Nanobody variants against a Saprospiraceae Activator of HSP90 ATPase 1 family protein

The binder, a nanobody, covers a surface where a helix bearing acidic side chains and leucines lies beside strands and loops that carry tryptophans. That surface belongs to the target, an Activator of HSP90 ATPase 1 family protein from Saprospiraceae. All structures here are predicted, and every binding outcome is computed from them rather than measured.

Target sequence: MARKQIKLEYIFRASPAIIYTFVTTPECLVRWYCDDVDITGEVYTFIWSNHGEIAYMIDDIEEERVRYKWKNASENEYLEFRIFKADITNETIMEIIDFCDEDEVQETTDLWNTLMVDLKKESGG

Starting binder: QLQLVESGGGLVQAGGSMRLSCAASRNIIKLRMGWHRQAPGKQRELVAKILVGSTSYADSVKGRFTISRDNTKNTVYLQMNSLKVEDTAVYYCAARAQSPGEWYWGQGTQVTVSS

Folding the sequences together gives this model.
Amino acid sequence: MARKQIKLEYIFRASPAIIYTFVTTPECLVRWYCDDVDITGEVYTFIWSNHGEIAYMIDDIEEERVRYKWKNASENEYLEFRIFKADITNETIMEIIDFCDEDEVQETTDLWNTLMVDLKKESGG
Amino acid sequence: QLQLVESGGGLVQAGGSMRLSCAASRNIIKLRMGWHRQAPGKQRELVAKILVGSTSYADSVKGRFTISRDNTKNTVYLQMNSLKVEDTAVYYCAARAQSPGEWYWGQGTQVTVSS
Repeated sequence: MARKQIKLEYIFRASPAIIYTFVTTPECLVRWYCDDVDITGEVYTFIWSNHGEIAYMIDDIEEERVRYKWKNASENEYLEFRIFKADITNETIMEIIDFCDEDEVQETTDLWNTLMVDLKKESGG
Repeated sequence: QLQLVESGGGLVQAGGSMRLSCAASRNIIKLRMGWHRQAPGKQRELVAKILVGSTSYADSVKGRFTISRDNTKNTVYLQMNSLKVEDTAVYYCAARAQSPGEWYWGQGTQVTVSS
């Protein structure tokens, strides 16, 4: 199955610092993304339903960008969060770059939309 | 550990209907859920999958099978209508958290369609 890049964009009232915390810390990640998170160095174990998925944090620019690489991902695939202020509105924008099978694009987009409802709620808008 | 337990399989006449259930031991709302099947001497194949509310089906079952989920019961269903002898297989419930990721399998339930 061919692999596709998905690029999604979301707008938040919360500051870039707050959004960065929500995509990097266990205490915040469990409020919207997963059930639990264990961190050892650069190794993140994200837990859904007592099953862990291992990712490596391979790029981290505080308040600007976080890139995770899933243990079984190919060299050119990753999960990235890019965070910045919109010049015109001064709102916080987060871009998500993710990868999936070509027949999973719509369902993966729907999942992110659902997760972002929770993230907006938990981060104050 | 996540546990997936299939039920509802058995013997059914061609043209009949059957509903499979997959009980998950944990919340499945954020998981990709699917049904796969393996006929004797064949490779295991994806039959249907569901994530959030988006479903997809193998061409061989479109219009006849429906996957659904009840998140309050942590259960996934496969409604199989207009069954054919070639639908005879062991049906496996499966879950996957991420893409790429490995499917987590149940033990399977036998479906046998007689002519």

Numbering runs sequentially along each chain and follows no antibody scheme. Each variant is built on the working design, the best one so far, and compared with it.

1. I'd call R26L neutral for predicted binding, and the starting binder remains the working design. In CDR1, leucine rests against the target's Ser49 and Asn50 just as arginine does, which suggests that this loop contact does not need a positive charge.

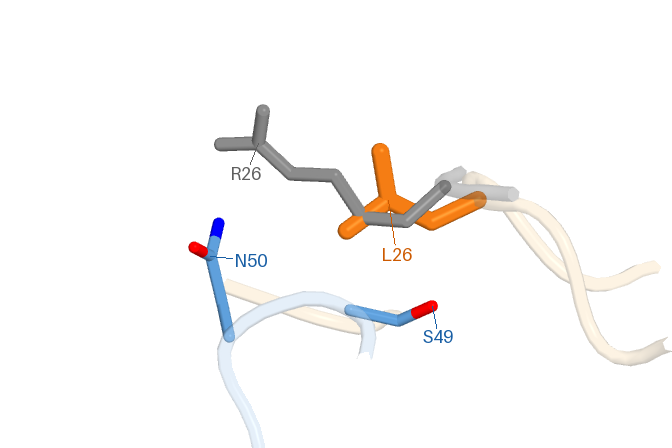
R26L beside target Ser49 and Asn50, with the old side chain gray, the new one orange and target residues blue. In every panel, a dashed line is a polar contact in that particular model; only those that persist from model to model count as bonds in the text.

2. For the binder carrying L31I+V52L, the modelled association with the target is favored over the working design, and both edits are kept. Position 31 in CDR1 still meets target Trp48, and position 52 in CDR2 still meets Asp110 and Leu111 on the target helix. Nearby, binder Arg32 trades a hydrogen bond to target Thr108 for a salt bridge with Glu107. Binder Lys30 leaves target Trp48, and binder Ser54 loses its hydrogen bond to target Asp110. The loops may settle better on the helix, but neither edit can be credited alone.

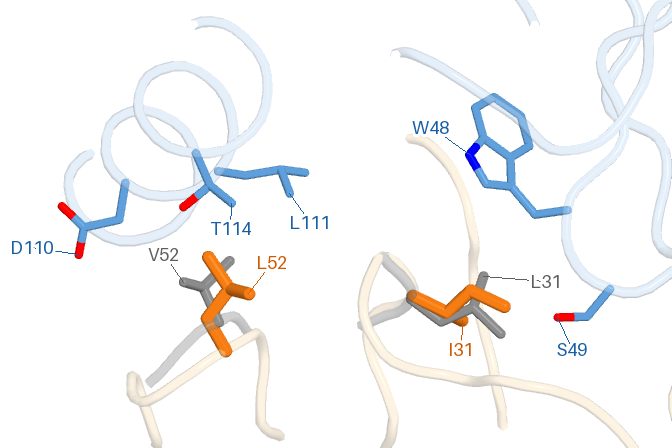
L31I+V52L with target Trp48, Ser49, Asp110, Leu111 and Thr114.

3. Entry note: the S54T variant is predicted to bind about as tightly as the working design, so Ser54 stays. Either side chain at this CDR2 position lies against target Glu107, and the extra methyl group finds no new partner.

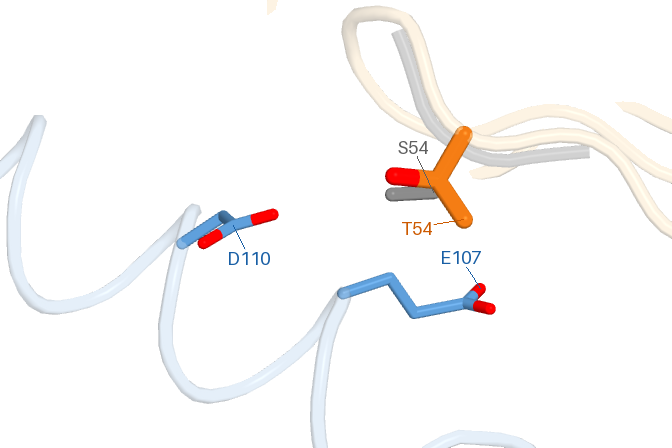
S54T beside target Glu107 and Asp110.

4. Binder with R32K: a far weaker predicted hit than the working design, and not kept. In CDR1, Arg32 lies along target Glu104 and forms salt bridges with it and Glu107, whereas lysine retains only the bridge to Glu104. Arginine's broad guanidinium group probably spans these carboxylates in a way that an amine cannot. CDR3 changes too: Gln98 leaves target Glu53 and Trp70 for Leu111, and binder Ser99 loses its hydrogen bond to target Arg3.

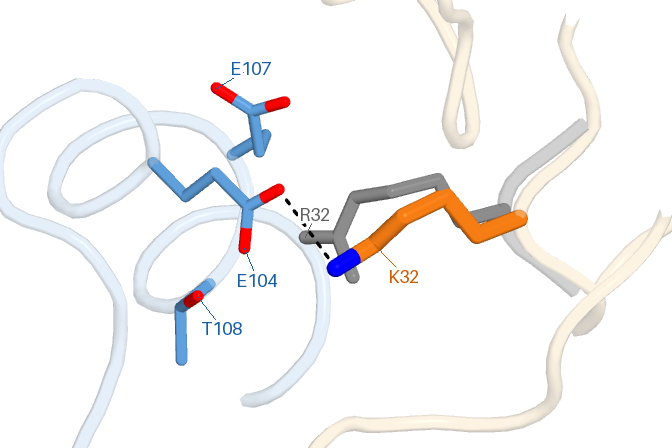
R32K with target Glu104, Glu107 and Thr108.

5. R32A+Y104L renders the binder less potent in predicted binding, and both edits are dropped. Ala32 has neither the reach nor the charge to pair with target Glu104 and Glu107. In CDR3, Leu104 gives up the tyrosine's contact with target His51. Neither new residue touches the target steadily, so either loss could contribute.

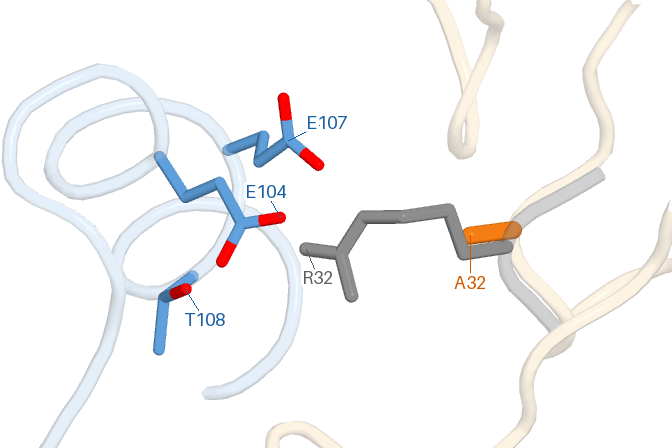
R32A with target Glu104, Glu107 and Thr108.

6. I'd call L52R+Y104F a loser for predicted binding, and the working design stands. Binder Arg52 touches target Leu111 and Thr114 but not Asp110, while binder Phe104 only grazes target His51. Among other changes, binder Arg32 loses its salt bridge to target Glu107, and binder Arg96 gains one to target Asp101. The cost cannot be divided between the edits.

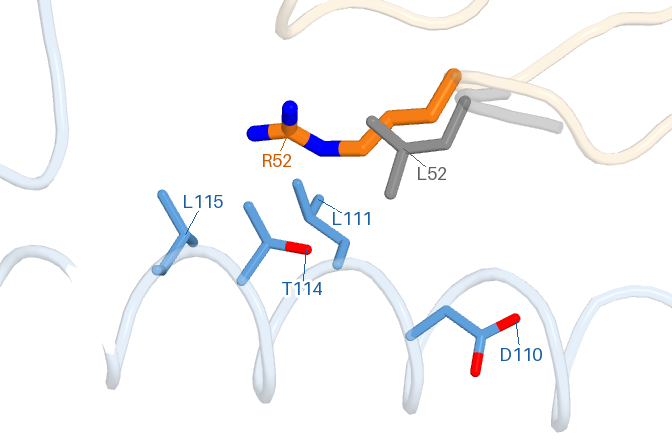
L52R with target Asp110, Leu111, Thr114 and Leu115.

7. For the binder carrying L51D, the computed association is strongly disfavored relative to the working design, so Leu51 stays. This CDR2 leucine sits against target Glu107 and Leu111. With aspartate, the binder cannot be placed reliably. A likely reason is that a negative charge replaces a hydrophobic contact right beside an acidic stretch of helix.

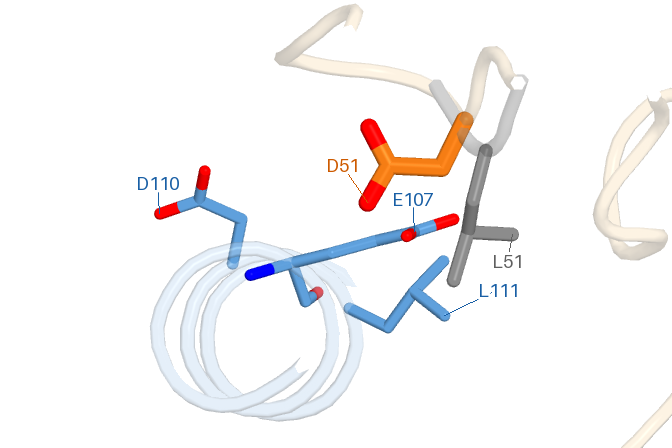
L51D with target Glu107, Asp110 and Leu111.

8. Entry note: the R26K variant is expected to bind about as tightly as the working design, and is not adopted. Lysine keeps both the charge and the contact with target Ser49, so little changes at this part of CDR1.

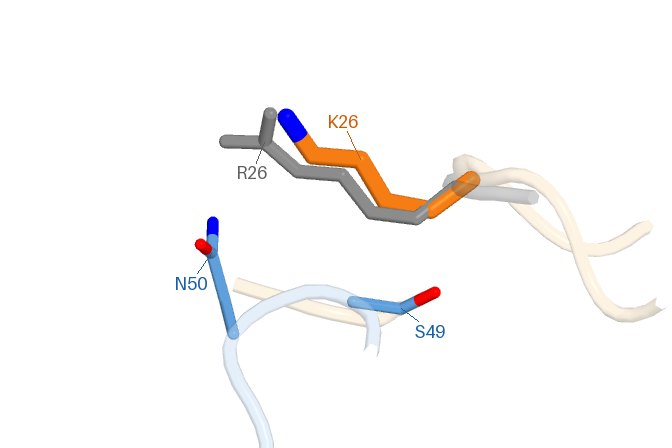
R26K beside target Ser49 and Asn50.

9. Binder with A97V: a stronger predicted hit, and the new working design. In CDR3, alanine reaches only target Trp48, while valine also reaches His51 and Glu53. The branched side chain plausibly fills spare room over these strands. Around it, binder Lys30 picks up target Leu111 and binder Ser99 picks up target Cys100. Binder Ile31 and Gln98 come off target Trp48, and binder Pro100 leaves target Asn72.

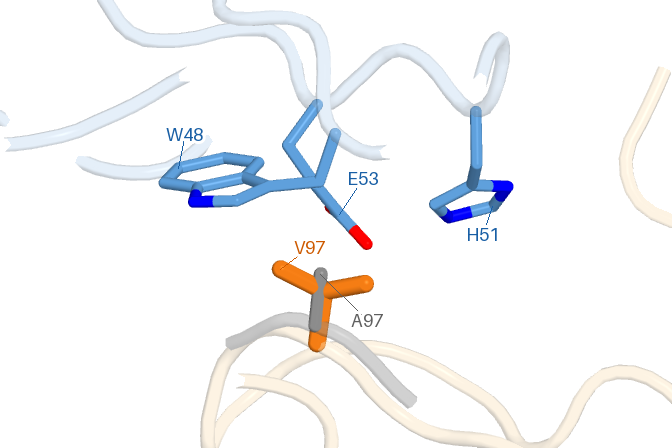
A97V with target Trp48, His51 and Glu53.

10. R96T renders the binder less potent in modelled binding, and Arg96 stays. The CDR3 arginine forms a salt bridge with target Glu104, while the short, neutral threonine only brushes target Glu53. Binder Lys30 also loses its salt bridge to target Asp118. New hydrogen bonds from binder Ser56 and Ser99 apparently do not make up for the lost charge pairs.

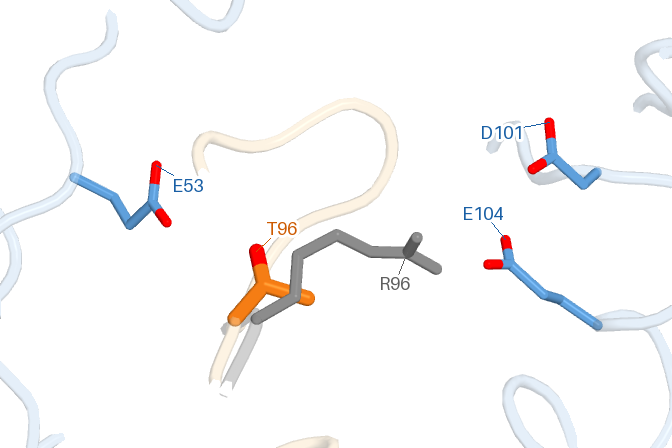
R96T with target Glu53, Asp101 and Glu104.

11. I'd call S99K a loser by a wide margin for predicted binding, and it is discarded. Ser99 in CDR3 hydrogen-bonds to target Arg3 and nestles against Cys100. Lysine loses both contacts and makes only glancing ones with target Trp70 and Phe99. It is probably too long for this spot, and its charge may be unwelcome near Arg3.

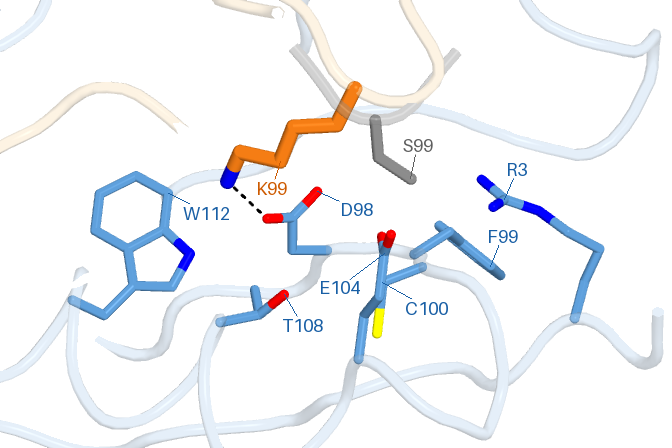
S99K with target Arg3, Phe99, Cys100, Glu104 and nearby residues.

12. For the binder carrying Q98I, the predicted association is favored over the working design, and the edit is carried forward. This CDR3 position keeps its contacts with target Glu53 and Trp70 and regains Trp48. A branched hydrocarbon likely suits the tryptophan rings better than a polar amide does. Next door, binder Ser99 adds a hydrogen bond to the backbone of target Phe99.

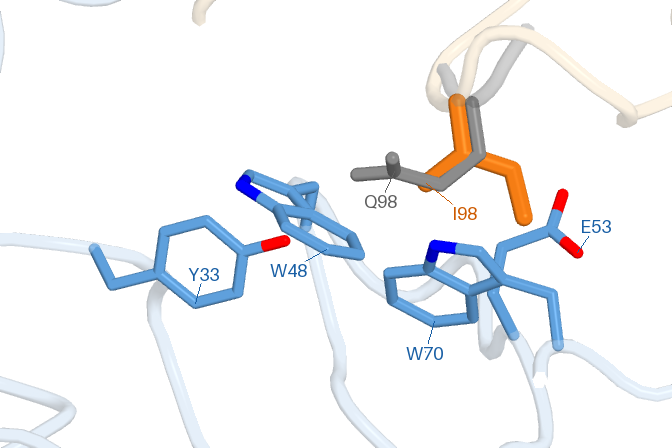
Q98I with target Tyr33, Trp48, Glu53 and Trp70.

13. Entry note: the I98H variant is predicted to bind far less tightly than the working design, so Ile98 stays. Histidine still touches target Glu53 and Trp70, and even hydrogen-bonds to Glu53, but it loses Trp48. A flat, polar ring seems a poor substitute for isoleucine's nonpolar bulk.

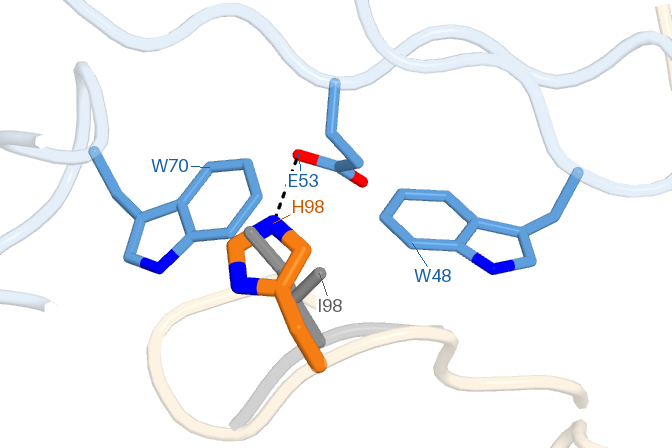
I98H with target Trp48, Glu53 and Trp70.

14. Binder with S99A: a weaker computed hit than the working design, and set aside. Alanine keeps the contact with target Cys100, but the hydrogen bonds to target Arg3 and the Phe99 backbone disappear. Small size alone appears insufficient, which points to a role for the serine hydroxyl.

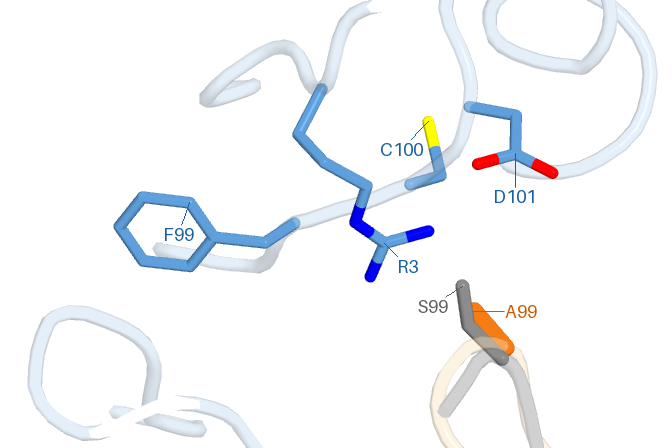
S99A with target Arg3, Phe99, Cys100 and Asp101.

15. R26H renders the binder more potent in predicted binding, and joins the working design. Histidine lies against target Ser49 and Asn50, as arginine does. Leucine reaches the same residues without any benefit, so the contacts do not explain the gain.

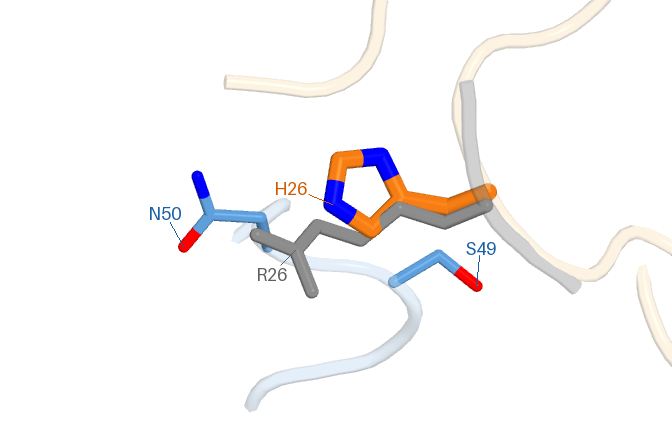
R26H beside target Ser49 and Asn50.

16. I'd call L51F+L52R a loser for modelled binding, and both CDR2 leucines stay. The binder shifts on the target. Its Phe51 leaves target Glu107 to lie on Leu111, Thr114 and Leu115. Its Arg52 leaves target Asp110 and Leu111 for Thr114, a salt bridge with Asp118 and a hydrogen bond to the target's Trp32 backbone. CDR1 gains hydrogen bonds, but its Lys30 loses target Leu115 and Asp118, and its Arg32 no longer lies along target Glu104. The bulkier pair may displace more useful contacts than it creates.

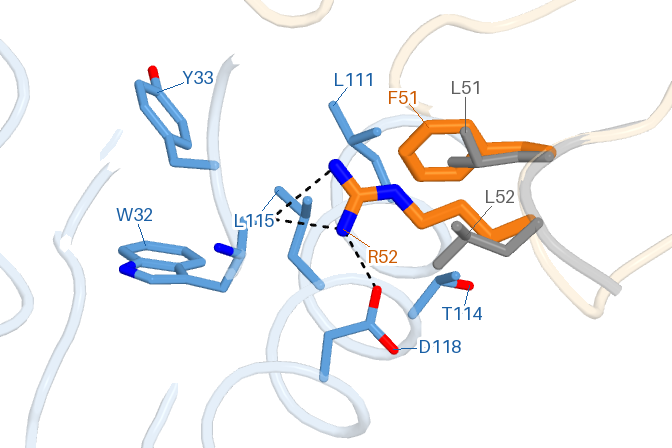
L51F+L52R, with the old binder laid onto the new pose, near target Trp32, Leu111, Thr114, Leu115 and Asp118.

17. For the binder carrying R96Y, the predicted association is strongly disfavored relative to the working design, and the edit is dropped. Tyrosine cannot replace arginine's salt bridge to target Glu104, and no dependable binding arrangement emerges. Together with the threonine result, this suggests that the charge matters, and the rigid ring may also fit poorly.

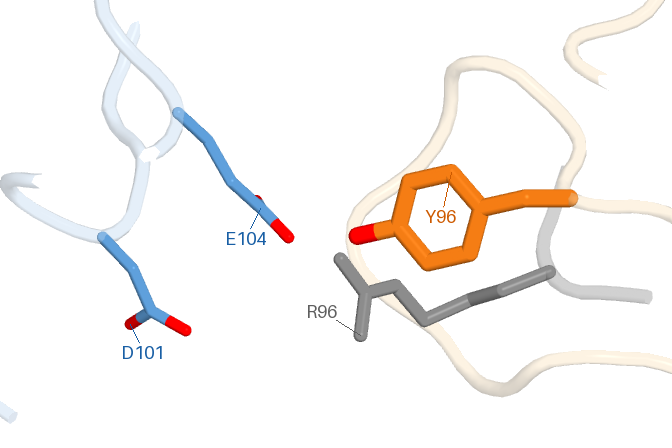
R96Y with target Asp101 and Glu104.

18. Entry note: the I98K variant is computed to bind less tightly than the working design, and is not kept. Lysine retains contact with target Trp48, Glu53 and Trp70 and adds a hydrogen bond to Tyr33. However, binder Ser99 loses its hold on target Phe99 and Cys100, and binder Pro100 comes off target Trp70. The long, charged side chain may suit this aromatic patch less well and unsettle the adjoining loop.

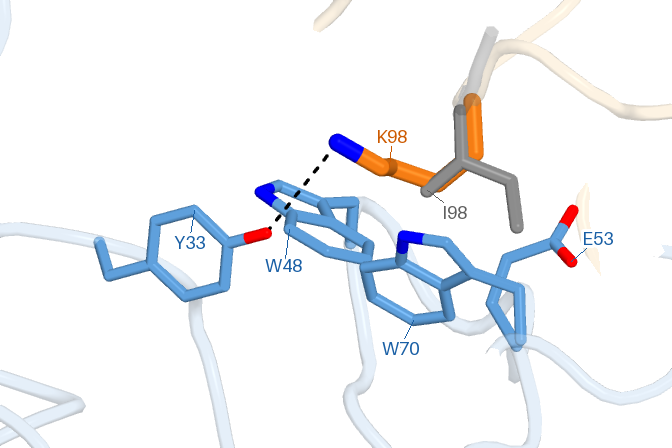
I98K with target Tyr33, Trp48, Glu53 and Trp70.

The best design overall carries R26H+L31I+V52L+A97V+Q98I. It is predicted to bind far better than the starting binder, and its interface is modelled with confidence.

Final binder: QLQLVESGGGLVQAGGSMRLSCAASHNIIKIRMGWHRQAPGKQRELVAKILLGSTSYADSVKGRFTISRDNTKNTVYLQMNSLKVEDTAVYYCAARVISPGEWYWGQGTQVTVSS

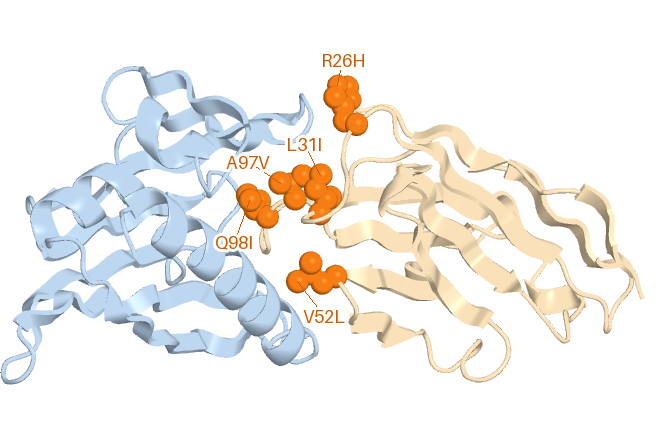
The whole final complex, with the target pale blue, the binder pale orange and side chains that differ from the start as orange spheres.

On the target's aromatic patch, the predictions favor branched, nonpolar side chains in CDR3: binder Val97 against target Trp48 and His51, and binder Ile98 against target Trp48, Glu53 and Trp70. Binder position 99 does best as serine, which is small and can hydrogen-bond to target Arg3 and the Phe99 backbone.

Along the acidic stretch and helix, they favor arginines at binder positions 32 and 96, both paired with target Glu104, with Arg32 also reaching Glu107. Binder leucines 51 and 52 cover target Leu111, although the gain with Leu52 is seen only together with binder Ile31. Binder Lys30 and Lys49 add salt bridges, but their importance is untested. Binder position 26 is tolerant, with histidine preferred among the residues tried, and position 54 accepts serine or threonine.

The predictions disfavor replacing either of those arginines, even with lysine at 32. They also disfavor an acid at binder position 51, a bulky pair at 51 and 52, polar or charged residues at 98, and lysine or alanine at 99. An added hydrogen bond or salt bridge is no assurance of better predicted binding when the existing packing and charge pairs are disturbed.